# Mutating a minibinder against a biotin-protein ligase

The target is the biotin operon repressor / biotin-protein ligase from Rikenellaceae, possibly a single domain of it.

Target sequence: MKSEGFSIEHFSTLTSTNDHAMGYDYPHGTVIVAENQTAGRGQRGNLWQAQAGANLTFSLVVHPRHIPVCEQYTISMIAALAACDTLREWGVDCEIKWSNDIYVNDKKIGGILIEHSFHSENLAKSVIGVGLNINQTHFPPEIPNPTSMSLLCGGSYDKTPILDAFITCFRERYSQSNTRLHADYTQRLWRREGQWRFRDKEGDFVASIREVDNKTGQLTLLDERGELRRYWFKEVEFLL

Starting binder sequence: MRVFSIEAFAVPGNPEEVELKVRVENDAGEEETIVATAPIDEAYDDGTVTVPADALPDRLKKYLGGAAGIRFRLPLRPAQ

A model of the two together, with the target as the first chain:
């Protein structure tokens, strides 16, 4: 009964896989893949740009009716961990830059854009947009620190096995408890240990990461004076 | 903390914003209703809109802001 696989819908060109997936009533487990995305979106204020055909660009539709609205970061942790698990199968060891960026060696190999709809106290639908840089080797100069599998490992890669691996890893993570997801997510945080430079509206400071909240995704930093600082996304910048 | 319900309404005369009415149990265990407006990112033909999470009013971010965006169905405008 619960053994159905996900179904993949392929498109040569879409404006945005997230917008397409949001605009239709797709069932749980639908994957919308585009070879070319003409207006791809990152989180507000960030742009996702991909060379046509070079990278994996897809949106995954789930109906996580068992997840409370206030615990929605569960979906974000699932997606980020699935991306990291997938790339590890090709020898690429990733870290997660809070909140949803996938990093290797201080460079971004992928990004995740999640949009939810709610019903009563719970999530009704989540559209999980994923962009993974696979074969792209040239990036516009306005993209600050990109990388790809081809840049890291050489050669060219068939994207179909990578997408299939992502779906498998996602389904496994989707079945895990929030506690297990949070433990694994925390261990994979970029700059998890040590003191690093940050910038907020008050200026630059040095701090260590103390926690990303398992329900809300709020970042807590411990600064050099021993004070805790708490941030929602975009309220603090990680300085390279 | 908990979210009991989320209602979204069109803002009269302002098609670029949505009004959110959110009933919650806060960290002190008290029920409260938060009413605030938020900007609309996209509007769709099925009567729904998206709101970017980073543009949510601060009071709502802890309850609703765990992803990039949220999609709301706007009901028919209340008769009164």

Every structure and every change in binding described here is a computed prediction, not a laboratory measurement.

## The binder's first strand and its helix

The first candidate, Phe4→His, performs about as well in silico as the starting design, which remains the template, the best design so far. In the binder's first strand, both side chains only graze target Ser120 and Glu121. With so little contact, a more polar ring probably has little to gain or lose.

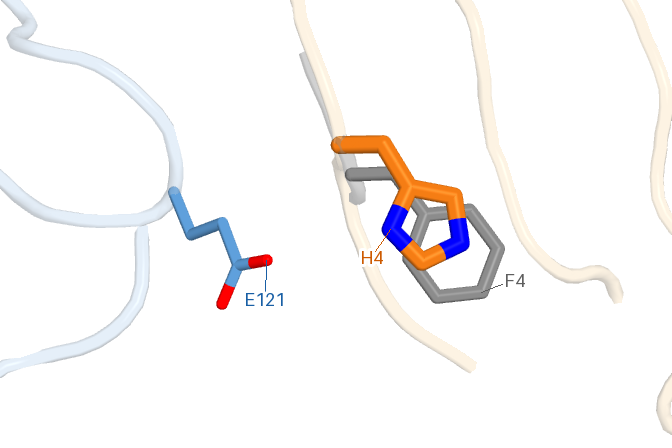
Phe4→His near target Glu121, with the old side chain in gray, the new one in orange and target residues in blue. The close-ups each come from a single predicted structure, whose polar contacts are dashed; the text counts only contacts that most of the models share.

Lys62→Glu/Phe72→Leu underperforms the template in silico by a wide margin. Binder Lys62, in the helix, rests on target Trp232, and binder Phe72, in the sixth strand, rests on target Phe118. The candidate reverses a charge beside one aromatic ring and removes the aromatic partner of the other. It yields no reliable pose, and either mutation could be responsible.

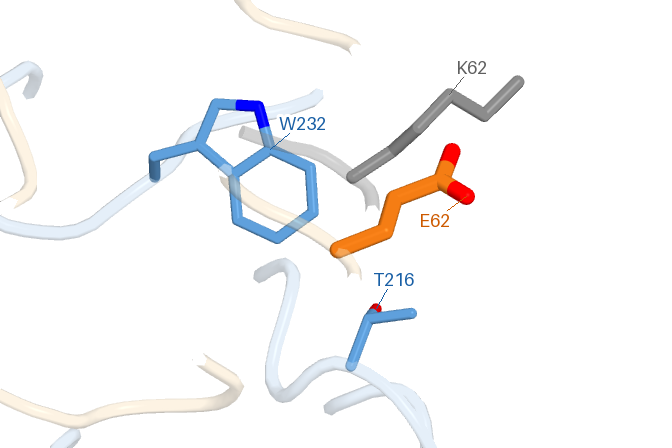
Lys62→Glu with target Thr216 and Trp232.

With Ser5→Tyr/Pro39→Asp, the binder heavily underperforms in silico and cannot be placed on the target with confidence. Binder Ser5 only brushes target Ser120, and binder Pro39, in the third strand, has no consistent target contact. These contacts do not explain the result, although a disturbance of the binder's own fold is possible.

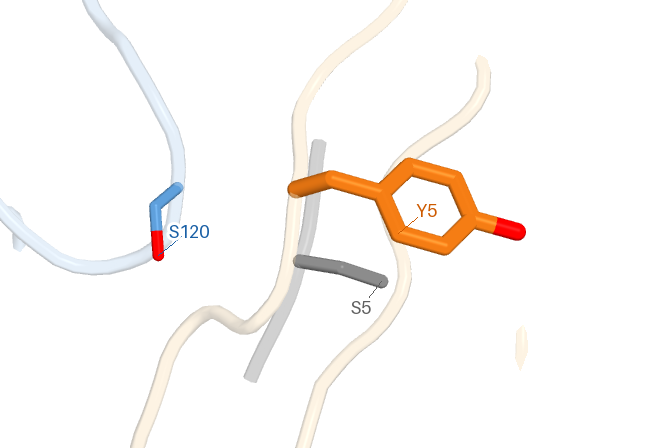
Ser5→Tyr beside target Ser120.

## Beside target Trp232 and Glu235

Lys61→Phe/Ile70→Leu also underperforms greatly in silico. In the binder's helix, Phe61 still lies against target Trp232 but cannot keep the lysine's salt bridge to target Glu235. In the sixth strand, Leu70 retains the contact with target Phe118 and adds target His116.

The intervening segment shifts too. Binder Leu64 leaves target Phe118, and binder Gly66 and Ala67 lose their backbone hydrogen bonds to target Gln72. New contacts, from binder Ala67 to target Gln43 and binder Ala68 to target Ile114, apparently do not compensate. The two mutations' effects cannot be separated.

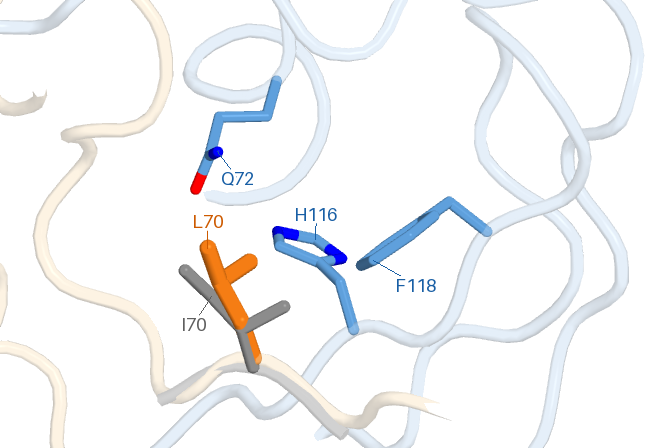
Ile70→Leu with target Gln72, His116 and Phe118.

The next candidate, Asp58→Glu, underperforms in silico. The longer side chain reaches from the binder's helix to form a hydrogen bond with target Trp232, but like the aspartate it lies close to the negative charge of target Glu235. The new bond may not repay the cost of holding a more flexible acid beside another acid.

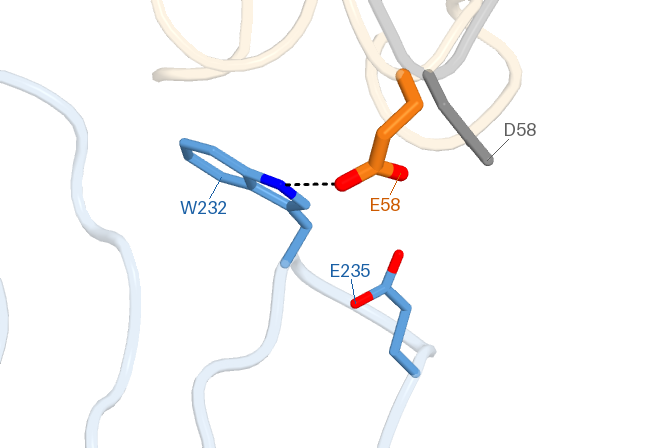
Asp58→Glu near target Trp232 and Glu235.

## Around target Val69, His116 and Phe118

In silico, Ile6→Leu/Ala67→Leu severely underperforms the template, and no dependable pose emerges. Binder Ile6, in the first strand, normally packs against target Val69 and Phe118. Binder Ala67, in the loop after the helix, fits against target Ile114 and His116 while its backbone hydrogen-bonds to target Gln72. Leucine changes the branching at the first site and adds bulk at the second, and either could spoil a close fit.

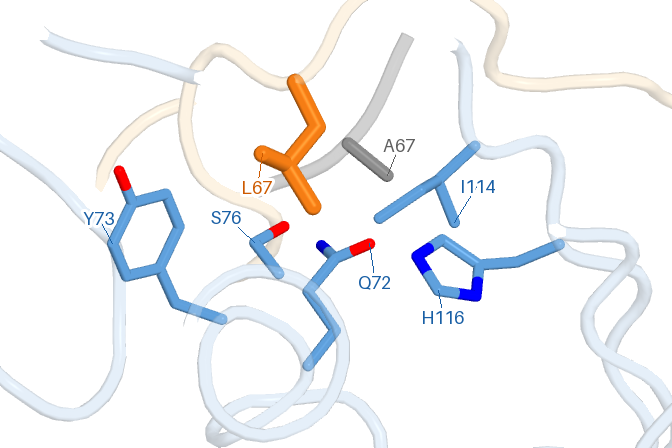
Ala67→Leu among target Gln72, Tyr73, Ser76, Ile114 and His116.

Val3→Phe underperforms by a large margin in silico. Binder Val3 makes a compact hydrophobic contact with target Val69, whereas the phenylalanine candidate has no trustworthy pose. The ring is hydrophobic too, so its size or shape is the likelier problem.

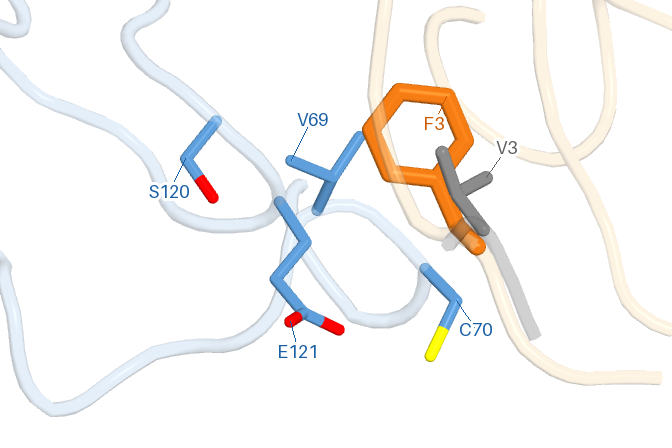
Val3→Phe with target Val69, Cys70, Ser120 and Glu121.

On its own, Ile6→Leu underperforms in silico. The leucine fails to maintain the contacts with target Val69 and Phe118, and binder Phe72 comes away from target Phe118 as well. Isoleucine branches closer to the backbone, which suits strands and may position this hydrophobic cluster better. The loss is smaller than with Ile6→Leu/Ala67→Leu, suggesting that Leu67 adds its own penalty in that pair.

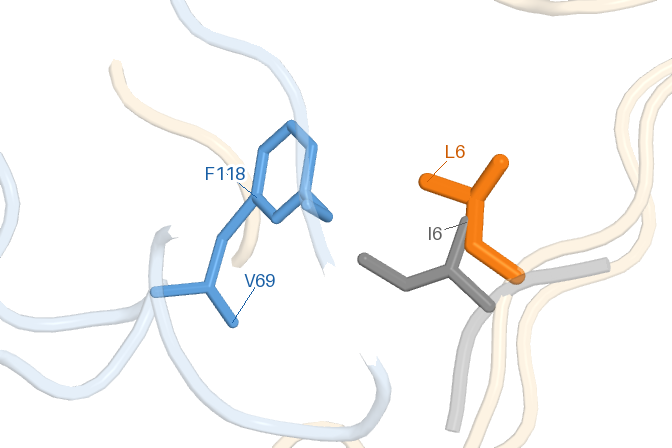
Ile6→Leu beside target Val69 and Phe118.

Gly69→Asn/Ile70→Val roughly matches the template in silico and is not carried forward. Binder Asn69 keeps the glycine's backbone hydrogen bonds to target Ile114 and His116 and adds a contact with target Glu115. Binder Val70 still meets target Phe118. The pair is plausibly tolerated because backbone pairing with the target's strand survives, and because valine shares isoleucine's branching.

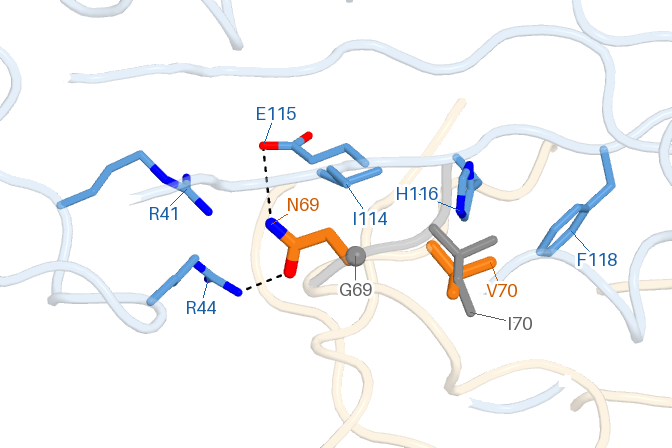
Gly69→Asn/Ile70→Val with target Arg41, Arg44, Ile114, Glu115, His116 and Phe118.

Val3→Asn sharply underperforms in silico, leaving the binder's placement uncertain. Asparagine is close to valine in size but polar, making it a poor partner for target Val69. Together with the phenylalanine result, this suggests that binder position 3 needs a side chain that is both compact and hydrophobic.

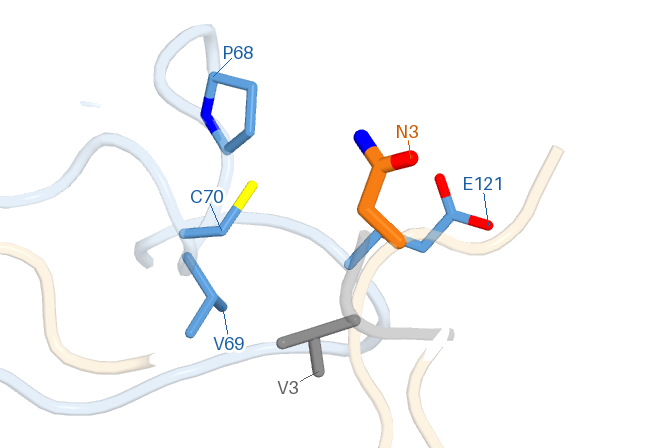
Val3→Asn laid onto the template's pose, with target Pro68, Val69, Cys70 and Glu121.

## Near target Trp232, Lys234 and Gln72

Taken alone, Lys62→Glu underperforms in silico. The binder's lysine lies against target Trp232, whereas glutamate only skims that ring and target Thr216, perhaps because it is shorter and negatively charged. Binder Asp54 loses its salt bridge to target Lys234, and binder Gly66 and Ala67 lose their hydrogen bonds to target Gln72. Binder Ala67 and Ala68 gain packing on target Tyr73 and Ile114, respectively, but this appears insufficient.

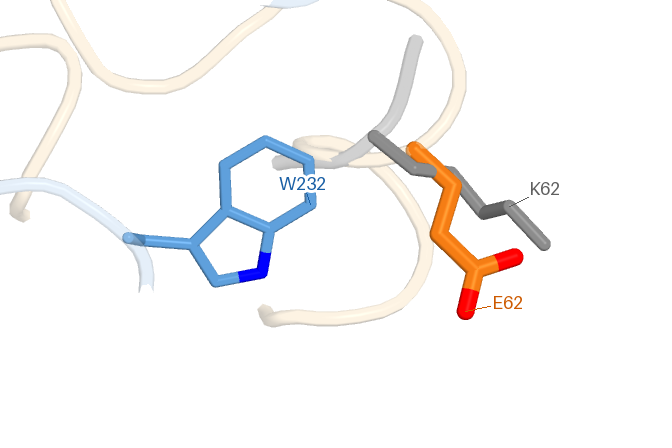
Lys62→Glu beside target Trp232.

Asp54→Tyr/Lys62→Glu outperforms the template in silico and replaces it, so both mutations are carried forward. In the loop before the binder's helix, Tyr54 gives up the aspartate's salt bridge to target Lys234 but packs against both that lysine and target Phe233. A broad ring can cover a lysine's hydrocarbon stem and an aromatic neighbor together.

Binder Glu62 again makes only glancing contact, and the loop again loses its bonds to target Gln72 while binder Ala68 gains target Ile114. Binder Leu64 also leaves target Phe118. Since Lys62→Glu alone underperforms, the comparison credits Tyr54 with the gain, at least alongside Glu62.

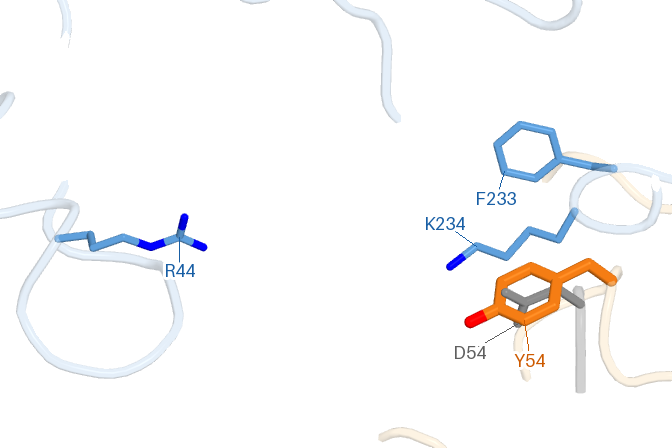
Asp54→Tyr with target Arg44, Phe233 and Lys234.

Against this new template, Leu64→Tyr underperforms drastically in silico and gives no convincing pose. Leu64, in the binder's helix, hydrogen-bonds to target Gln72 through its backbone. Tyrosine could make the same bond in principle, so its larger ring may instead disturb the surrounding packing.

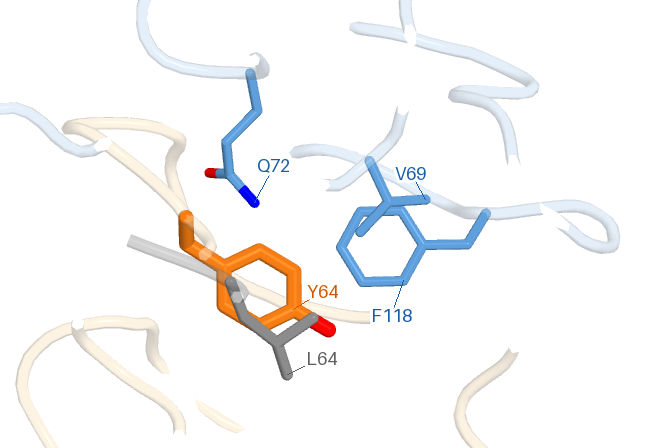
Leu64→Tyr laid onto the template's pose, with target Val69, Gln72 and Phe118.

## The loop after the helix and its neighbors

Val3→Leu/Ala67→Trp substantially underperforms in silico. Binder Leu3 trades the valine's packing on target Val69 for faint contacts there and nearby. Binder Trp67 keeps the alanine's contact with target Tyr73, extends to target Ser76, Ser99 and Asn100, and hydrogen-bonds to that Ser99. More contact evidently does not guarantee a better design. The loosened first strand or a crowded loop could each account for the loss.

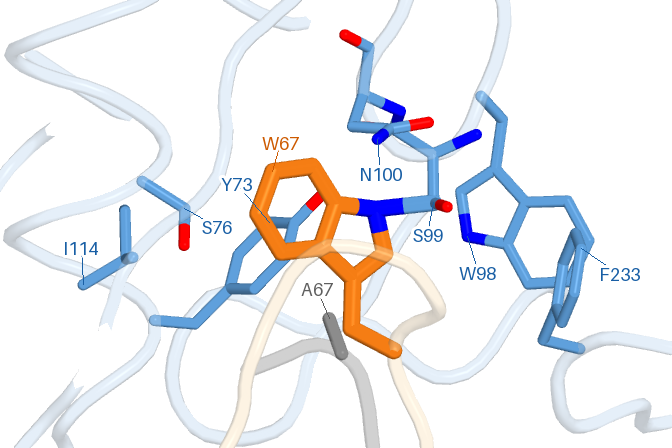
Ala67→Trp among target Tyr73, Ser76, Trp98, Ser99, Asn100, Ile114 and Phe233.

For Gly65→Arg/Ile70→Leu, the result in silico is severe underperformance, with no reliable placement. Binder Gly65, just past the helix, lightly touches target Gln72, Thr216 and Trp232, and arginine may not fit this turn. Binder Ile70 packs on target Phe118. Both candidates containing Leu70 fare far worse than their templates, which casts suspicion on it, but neither isolates it.

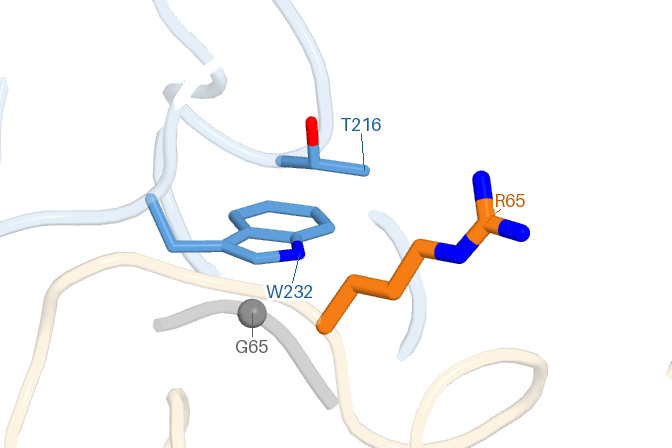
Gly65→Arg near target Thr216 and Trp232.

Glu62→Met/Arg71→Lys underperforms the template in silico. Binder Met62 restores packing on target Trp232. In the sixth strand, Lys71 keeps the arginine's contact with target Met22 and its backbone pairing with target His116. It adds a hydrogen bond to the Met22 backbone, but also brings its positive charge close to target Lys125.

The binder's loop adjusts, gaining backbone bonds to target Gln72 and Ser76, while Ala67 takes over from Ala68 against target Ile114. Charge repulsion may outweigh the gains, though neither mutation is tested alone.

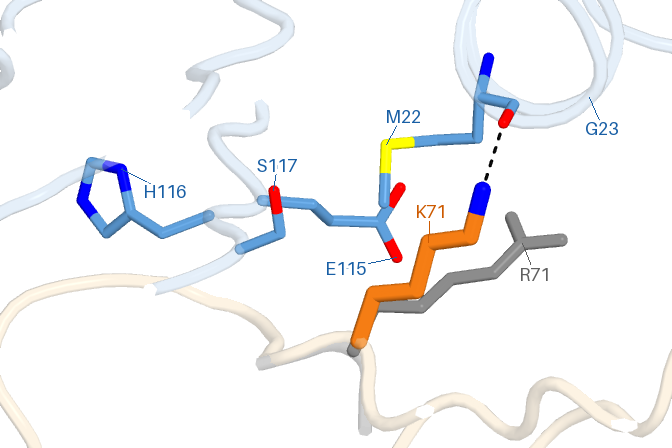
Arg71→Lys with target Met22, Gly23, Glu115, His116 and Ser117.

## The binder's fifth and sixth strands

Pro52→Ala outperforms the template in silico by a wide margin and becomes the new template. At this fifth-strand position, neither the outgoing proline nor the alanine holds a steady target contact, and the changes appear elsewhere. Binder Gly66 gains a backbone-to-backbone hydrogen bond with target Phe233, while binder Ala68 leaves target Ile114, packs on that Phe233 and bonds through its backbone to target Ser99.

The binder also gives up the hydrogen bond from Tyr44 to target Asp19 and the salt bridge from Lys61 to target Glu235. Proline restricts the backbone and lacks an amide hydrogen, so replacing it may let the binder settle into a better fit.

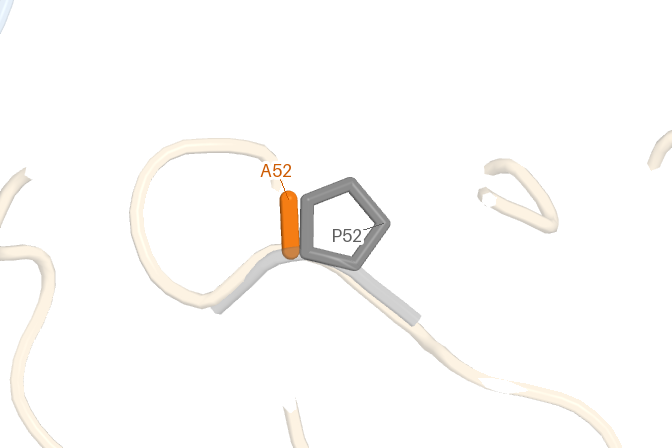
Pro52→Ala, with no target residue close enough to be drawn.

Phe72→Leu, on this template, underperforms in silico. Binder Phe72 lies against target Gln72, His116 and Phe118, and leucine holds none of these contacts steadily. Binder Gly66 also loses its bond to target Phe233, and binder Arg71 loses a salt bridge to target Asp19. The flat ring probably fills space that leucine cannot, helping to seat the strand and the preceding loop.

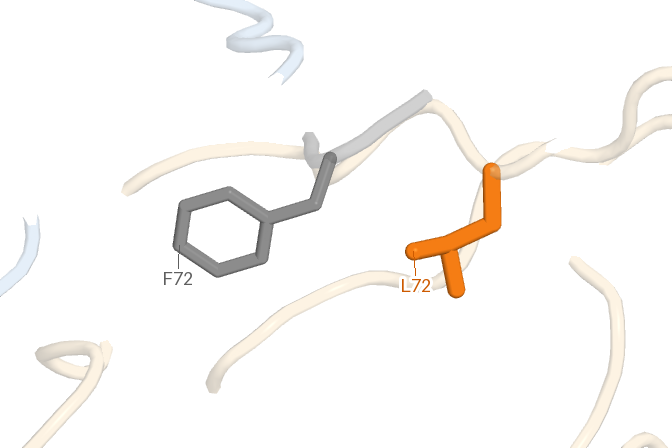
Phe72→Leu, with the old binder laid onto the new pose and no target residue close enough to be drawn.

## What this target wants from a binder

The best design carries Pro52→Ala/Asp54→Tyr/Lys62→Glu. It greatly outperforms the starting design in silico, and its interface is predicted with confidence.

Final binder sequence: MRVFSIEAFAVPGNPEEVELKVRVENDAGEEETIVATAPIDEAYDDGTVTVAAYALPDRLKEYLGGAAGIRFRLPLRPAQ

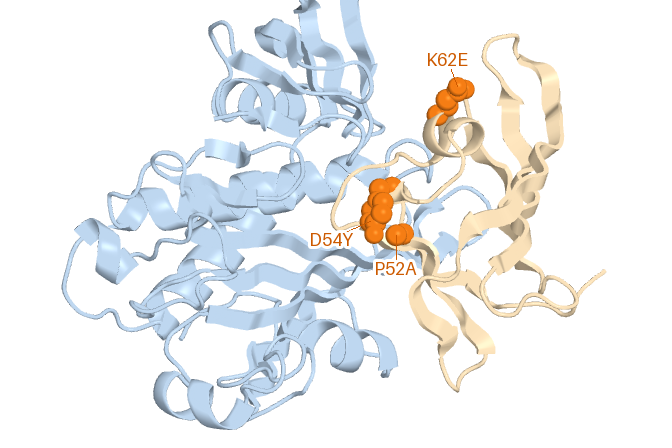
The whole final complex, with the target in pale blue, the binder in pale orange and the side chains that differ from the start as orange spheres.

The predictions favor a binder that pairs its backbone with the target's strand at Ile114 and His116, here through binder Gly69, Arg71 and Arg73. The two arginines also suit the acidic surroundings: both form salt bridges with target Glu115, and Arg71 reaches target Asp19 too.

Beside this strand, the favored hydrophobic side chains have particular shapes: compact valine at binder position 3 against target Val69, isoleucine at 6 against target Phe118, and an aromatic ring at 72 across target Gln72, His116 and Phe118. Binder Ile70 ends up against target Tyr73. Valine is tolerated at position 70 alongside Asn69, while leucine remains suspect.

Around target Trp232, Phe233 and Lys234, the predictions favor tyrosine at binder position 54, with binder Lys61 lying on the tryptophan. Alanine is preferred to proline at binder position 52, apparently for an indirect reason. Binder Glu62 is carried along without evidence that it helps.

The predictions argue against a bulky or polar residue at binder position 3, leucine at 6 or 72, glutamate at 58 and tyrosine at 64. They also favor keeping binder loop positions 65 to 68 small, where the backbone makes close contact, although the larger residues tried at 65 and 67 always come with a second mutation.